# Shaping a nanobody against a flavin reductase-like protein

The target was a flavin reductase-like domain-containing protein from Bacillales.

Target sequence: MSNVSAEENKPNQLVSSEEFRNVIGHFASGVSIITVRESEVNYGITASAVSSVSLEPPMLLICANKSTGTCHAISKAGSFTVNILAENQIDLALQFARANTDKFQDINMSYGELGNPVLNDTLAQIECRVVEEVTGGTHSVFLAEVQTAKAAEKDPLVYFRGKFGEFNQTSR

Its site combined nonpolar and aromatic residues (Leu94, Ala97, Tyr159, Phe164), basic side chains (Arg21, Arg98) and exposed backbone. The binder was a 116-residue nanobody.

Starting sequence: QVQLQESGGGLVQPGGSLRLSCAASGDIDKFNFMGWYRQSPGKQRELVATILSFGFTSHVYSVKGRFTISRENAKNAWYLQMNSLKPEDTGVYYCHAETYSGPESWGQGTQVTVSS

Backbone model:
């Protein structure tokens, strides 16, 4: 049977977006809101792509879709805040996931040392100064040094397989 | 401009099921927000269920456990599986989507009637 060659001629075929979204959703994560102020306007977006990078110096990265106003604002401002959500903050996650709403309506916030919004009732707030911006497909990866960081005694909002959930500490 | 087209509405008995489909004319990976709204007689349009770009789904309390939203990127479509239908689910159902930059699209609507 000679119909064998077509698939073998594509050794570098990528997984589908749908398959990858499903599989990567098995990596449980926290949920964050990335905030920035630029030209006297506040921007923010719900994100799960946050990772620590280094302790000395203290560094992290975030990923933001290049088509969002928040991504453009981070590029211009050169700084941002990572606001890690607590378990009872699903409504904040939904609010900052929309493009066509007043995201900052009735939000308990202040401005941090870098001039960006800090969402006061969240689990943790990390103020960051951008070091490098790299394109990864549809997203920018912002590598940043951490200026300030603080956390509260709260449980995190967890994201797993397309659902919000709770953290339950094991007995160990 | 991406166009959205609903299908699958109709007349059904209480306790029955329907599956609504929304077909998009373009790539649905560009949408940050995809969902279903409904407008019951004499009421304002309300969100029924949504999928966000990172896969989060949310359903309004009155349909939780009975309705399931899902998507099929290969067909540029998303769906609303409606089980255990009740007369109060009667209304016009609209599919809706937003891009990351803000532009949004709406379907024309499909009638769902649950009558005993």
């Amino acid at each position: 049977m000679s119909n064998v060659s077509a698939e073998e001629n594509k050794p570098n075929q990528l997984v589908s977006s749908e398959e990858f979204r499903n599989v990567i959703g098995h990596f449980a994560s926290g949920v964050s809101i990335i905030t920035v102020r630029e030209s006297e306007v506040n921007y923010g977006i719900t994100a799960s792509a946050v990772s620590s990078v280094s302790l000395e110096p203290p560094m992290l990265l975030i990923c933001a879709n290049k088509s969002t106003g928040t991504c453009h604002a981070i590029s211009k401002a050169g700084s941002f805040t990572v606001n890690i959500l607590a378990e009872n903050q699903i409504d904040l996650a939904l609010q900052f996931a929309r493009a066509n709403t007043d995201k900052f309506q009735d939000i308990n916030m202040s401005y941090g040392e870098l001039g960006n919004p800090v969402l006061n009732d969240t689990l943790a707030q990390i103020e960051c100064r951008v070091v490098e911006e790299v394109t990864g497909g549809t997203h920018s990866v912002f590598l940043a040094e951490v200026q300030t960081a603080k956390a509260a005694e709260k449980d995190p909002l967890v994201y797993f397989r397309g659902k919000f959930g709770e953290f339950n500490q094991t007995s160990r | 401009q991406v166009q959205l087209q609903e299908s699958g509405g109709g007349l059904v008995q209480p306790g029955g099921s329907l599956r609504l489909s929304c077909a998009a004319s373009g790539d649905i990976d560009k949408f940050n927000f995809m969902g279903w709204y409904r407008q019951s007689p004499g009421k304002q349009r309300e969100l029924v269920a949504t999928i966000l770009s990172f896969g989060f789904t949310s359903h309004v309390y009155s349909v939780k456990g009975r309705f399931t939203i899902s998507r099929e990127n290969a067909k540029n479509a998303w769906y609303l599986q409606m089980n255990s239908l009740k007369p109060e689910d009667t209304g016009v159902y609209y599919c809706h989507a937003e891009t990351y930059s803000g532009p949004e699209s709406w379907g024309q609507g499909t009638q769902v009637t649950v009558s005993s």

All structures and binding outcomes here were computational predictions, and none was measured in an experiment. Each trial mutated the parent sequence, meaning the best design up to that point. Numbering is sequential along each chain, with no antibody scheme, and residues below belong to the binder unless assigned to the target.

## CDR2 and the target's nonpolar patch

Predicted binding, given Thr57→Leu in CDR2, rose sharply. Thr57 had made a backbone-to-backbone hydrogen bond with target Gly162, whereas leucine lay against target Ser48 and Tyr159. The binder shifted, bringing Leu52 onto target Leu94 and Phe54 onto target Phe164 while exchanging several backbone hydrogen bonds. Better burial of nonpolar surface probably contributed. Leu57 entered the parent sequence.

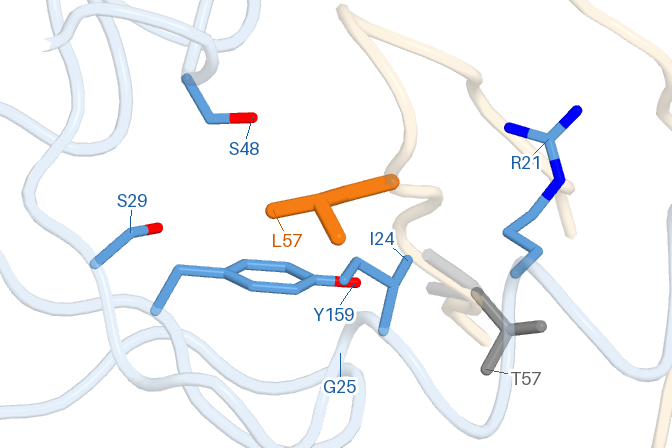
Thr57→Leu, with the old binder overlaid on the new pose, the old side chain gray, the new one orange, and target residues including Ser48 and Tyr159 blue. Here and below, any dashes link polar atoms that lie close in one sampled model; the description keeps to bonds found in a majority of the models.

The prediction for Leu57→Lys was a large loss. Packing against target Ser48 and Tyr159 gave way to the earlier bond with target Gly162, and the binder moved again. A charged tip seemed poorly suited to leucine's place.

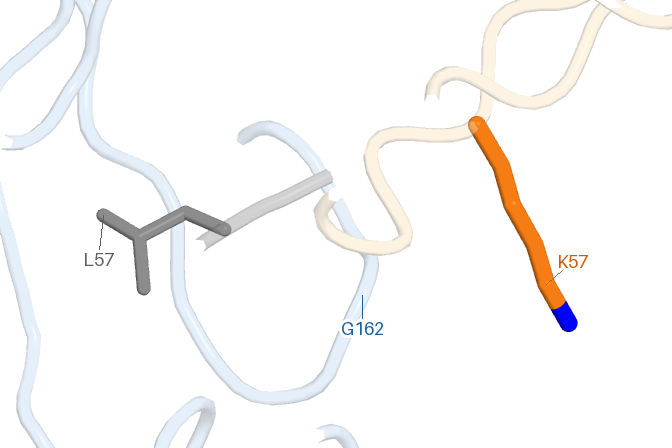
Leu57→Lys beside target Gly162, with the old binder overlaid on the new pose.

With Leu52→Phe engineered into CDR2, the binder became a looser predicted partner. Leucine had touched target Leu94, Ala97 and Arg98. The ring kept the first two and reached target Phe164, but His59 lost contact with target Leu94. The extra bulk may have disturbed neighboring packing, despite new polar contacts elsewhere.

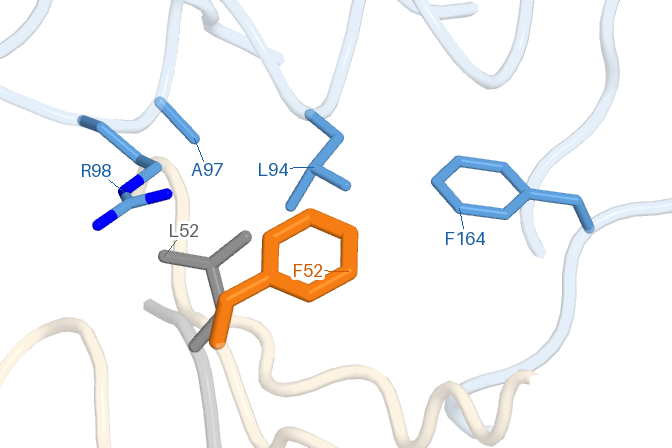
Leu52→Phe among target Leu94, Ala97, Arg98 and Phe164.

## Backbone contacts in CDR1 and CDR2

As for Asn32→Leu in CDR1, the binder ended up with worse computed binding. Asparagine had hydrogen-bonded to the backbone of target Ala97, which leucine's side chain could not do. It rested on target Arg98 and Ala99 instead, while Glu98 and Gly102 in CDR3 lost their contacts with target Asn100.

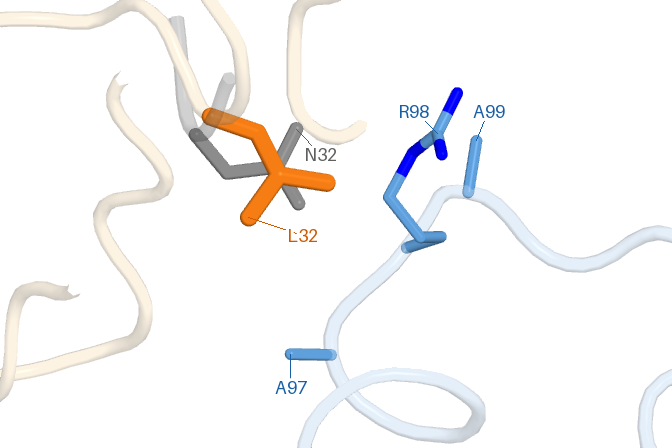
Asn32→Leu beside target Ala97, Arg98 and Ala99.

Ser58→Leu in CDR2 rendered the binder neither more nor less potent in the prediction. The backbone hydrogen bond to target Tyr159 survived, and added packing against target Arg21 brought no evident benefit. The parent sequence kept serine.

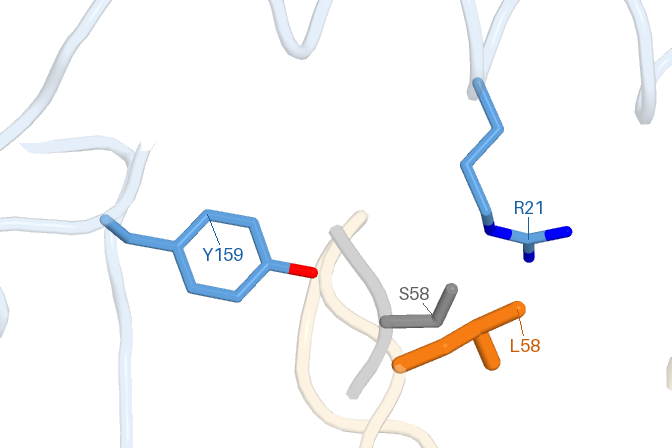
Ser58→Leu with target Arg21 and Tyr159.

Modelled binding, given Asn32→Asp, dropped. Aspartate held no stable target contact, and Gly102 again lost its bond to target Asn100. Although similar in size to asparagine, it lacked the amide hydrogen-bond donor, probably the feature that suited the backbone of target Ala97.

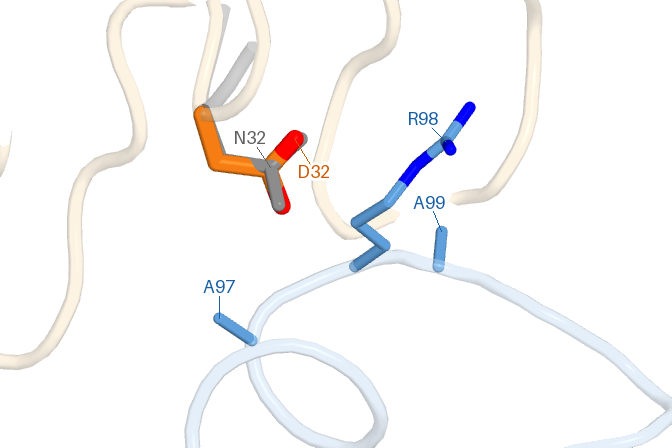
Asn32→Asp near target Ala97, Arg98 and Ala99.

The computed result for Leu57→Val was a loss. The pose shifted, and residue 57 traded its packing on target Ser48 and Tyr159 for the backbone bond to target Gly162. Hydrophobicity alone apparently did not suffice: valine, short and branched like threonine, may have lacked the reach.

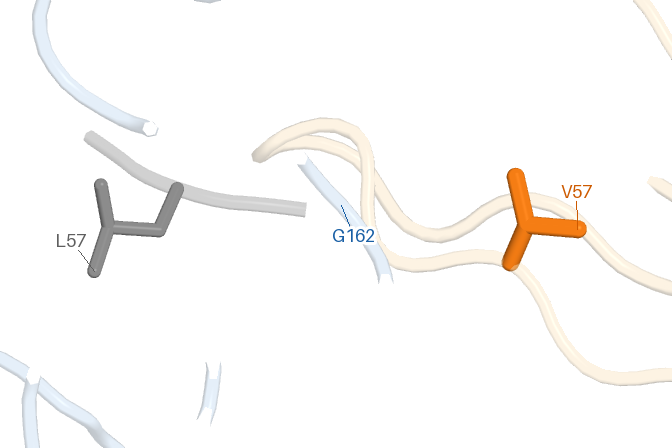
Leu57→Val beside target Gly162, with the old binder overlaid on the new pose.

## Around target Ala97 and Phe164

Once Leu52→Lys was introduced, the binder was predicted to be a far looser partner. No reliable pose emerged, so the new contacts were unknown. Placing a charge where leucine had met target Leu94, Ala97 and the positive Arg98 was plausibly costly.

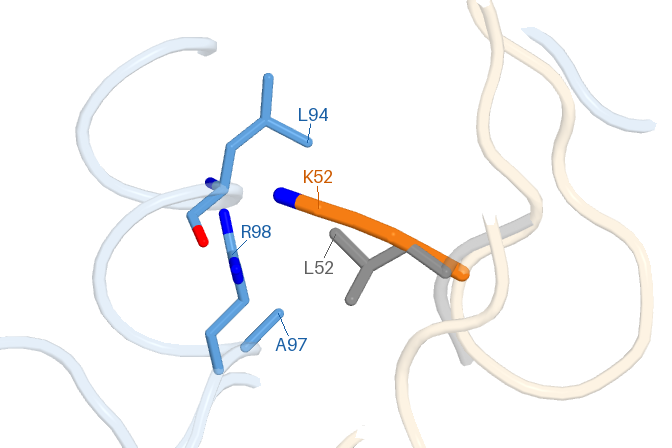
Leu52→Lys overlaid on the parent's pose, with target Leu94, Ala97 and Arg98.

As for Phe54→Ser in CDR2, predicted binding ended up far worse. The ring had contacted target Thr46, Ala97, Tyr159 and Phe164, and the variant could not be placed with confidence. Small, polar serine presumably left that largely nonpolar patch unfilled.

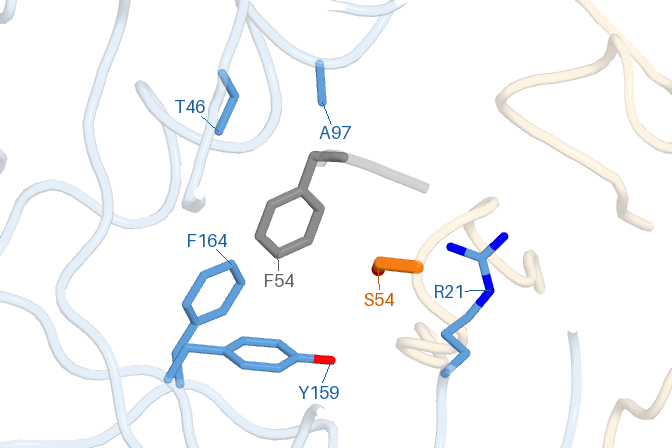
Phe54→Ser overlaid on the parent's pose, with target Thr46, Ala97, Tyr159 and Phe164.

Asn32→Phe rendered the binder less potent in the model. The bond to target Ala97 disappeared, and the ring only grazed target Asn65, Ser67 and Thr68. Tyr100 also lost contact with target Asn65. All three replacements of Asn32 broke the bond from Gly102 to target Asn100, suggesting that asparagine helped seat CDR3.

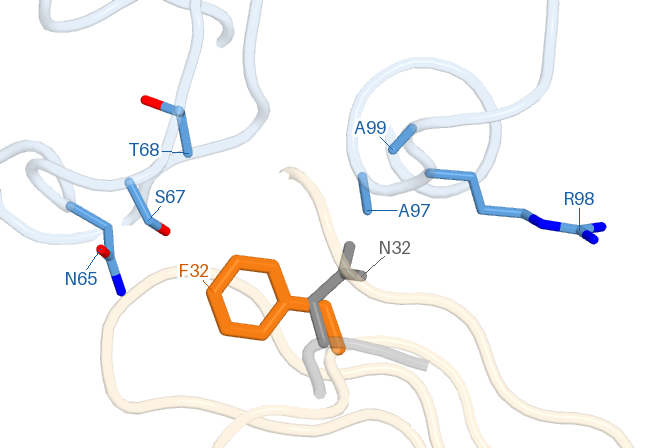
Asn32→Phe with target Asn65, Ser67, Thr68 and Ala97.

Expected binding, given His59→Phe in CDR2, fell steeply. Histidine had lain against target Leu94 and Phe164, but the variant yielded no trustworthy pose. Those contacts did not explain why another aromatic ring fared so poorly.

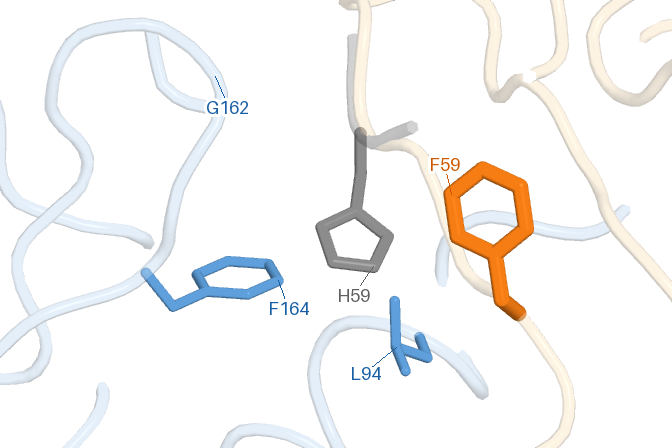
His59→Phe overlaid on the parent's pose, with target Leu94, Gly162 and Phe164.

## The middle of CDR2

The prediction for Phe54→Ile was a gain. Isoleucine gave up target Thr46, retained target Ala97, Tyr159 and Phe164, and added a hydrogen bond from its backbone to that tyrosine, as Ser58 lost its own. Leu57 moved off target Ser48 and onto target Arg21, Gly25 and Arg161. Taken with the serine trial, this suggested that position 54 needed nonpolar bulk but no ring. Ile54 was carried forward.

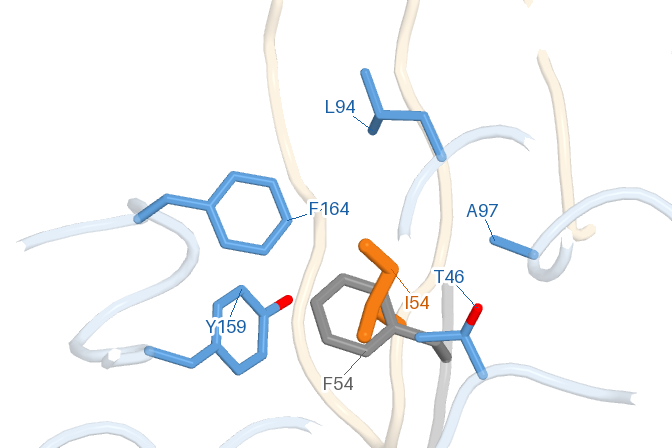
Phe54→Ile among target Thr46, Leu94, Ala97, Tyr159 and Phe164.

With Gly55→Glu built in, the binder remained an essentially unchanged partner in the prediction. Glycine had only brushed target Ser48, while glutamate packed against target Ala47 and Ser48. The cost of partly burying a charge may have offset the added contact. Glycine stayed.

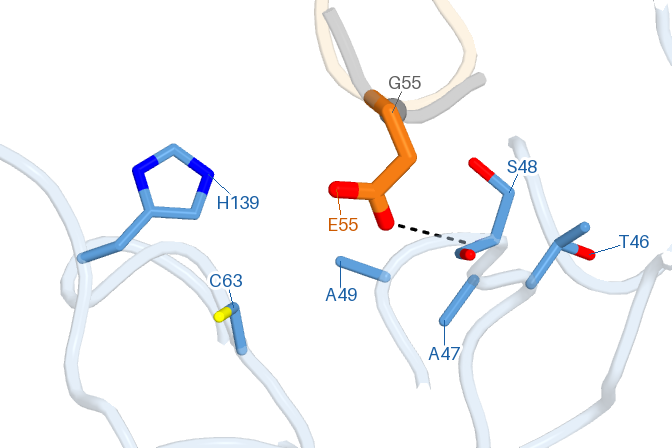
Gly55→Glu near target Thr46, Ala47, Ser48 and His139.

As for Ser58→Asp, the binder ended up with better predicted binding. Serine had made glancing contact with target Tyr159 and Gly162, and aspartate made similarly light contact with target Arg21 and Gly162. Elsewhere, Asp29 regained a salt bridge with target Arg21, and Leu52 left target Leu94. Negative charge near that arginine may have helped, although the same bridge had also appeared in poorer variants. Asp58 joined the parent sequence.

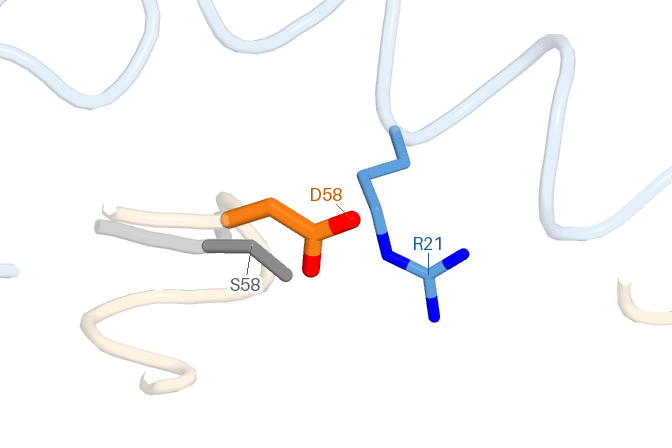
Ser58→Asp beside target Arg21.

Gly55→Val rendered the binder far less potent in the model. Valine packed against target Ala47 and Ser48, as glutamate had in the previous parent, so these contacts did not explain the difference. Branching close to the backbone may have strained the loop.

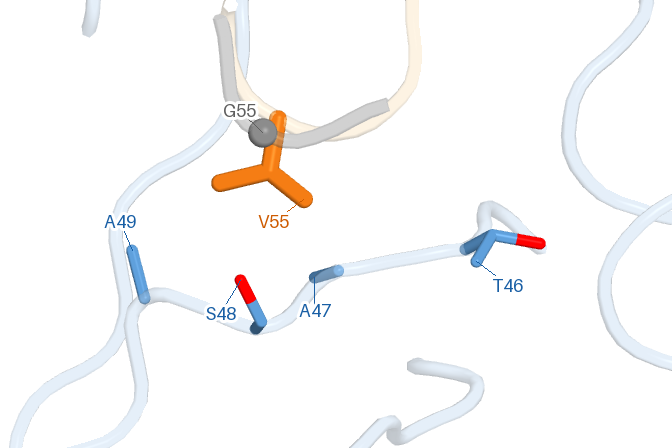
Gly55→Val near target Thr46, Ala47, Ser48 and Ala49.

Computed binding, given the reversion Leu57→Thr, dropped sharply. Leucine had spanned target Arg21, Gly25, Tyr159, Arg161 and Gly162. Threonine scarcely reached the last of these, and Ile54 lost its packing on target Ala97. Leu57 thus appeared to support the surrounding loop as well as its own contacts.

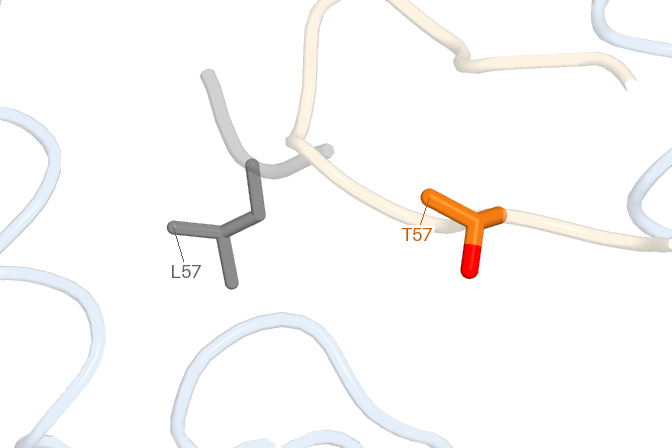
Leu57→Thr, with the old binder overlaid on the new pose.

## The whole interface

The best design carried Phe54→Ile/Leu57 in place of threonine/Ser58→Asp. It was predicted to bind far better than the starting nanobody, with a confidently modelled interface.

Final sequence: QVQLQESGGGLVQPGGSLRLSCAASGDIDKFNFMGWYRQSPGKQRELVATILSIGFLDHVYSVKGRFTISRENAKNAWYLQMNSLKPEDTGVYYCHAETYSGPESWGQGTQVTVSS

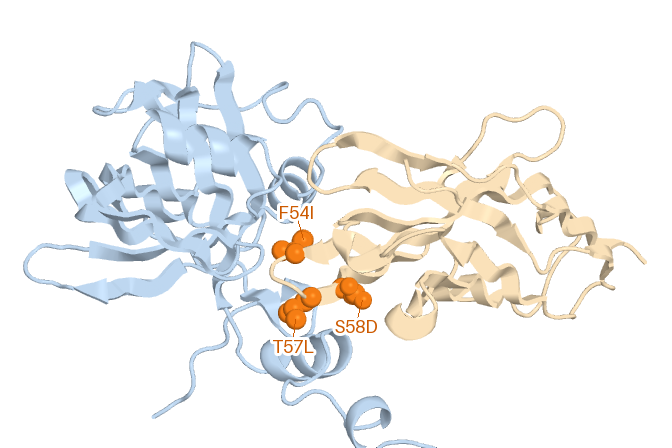
The final complex, with the target pale blue, the binder pale orange, and the changed side chains Ile54, Leu57 and Asp58 as orange spheres.

The predictions favored a CDR2 with well-fitted aliphatic side chains: Leu52 against target Ala97, Ile54 against target Ala97 and Tyr159, and especially Leu57 reaching from target Arg21 to Tyr159. They also preferred aspartate at 58, histidine at 59 beside target Phe164, and the Asn32 amide at the backbone of target Ala97. Salt bridges from Asp29 to target Arg21 and from Glu98 to target Arg98, along with packing by Phe33, Phe56 and Tyr100, formed part of the interface but were not tested by mutation.

The predictions disfavored lysine at 52 or 57, phenylalanine at 52 or 59, serine at 54, valine at 55, short branched residues at 57, and every tested replacement of Asn32.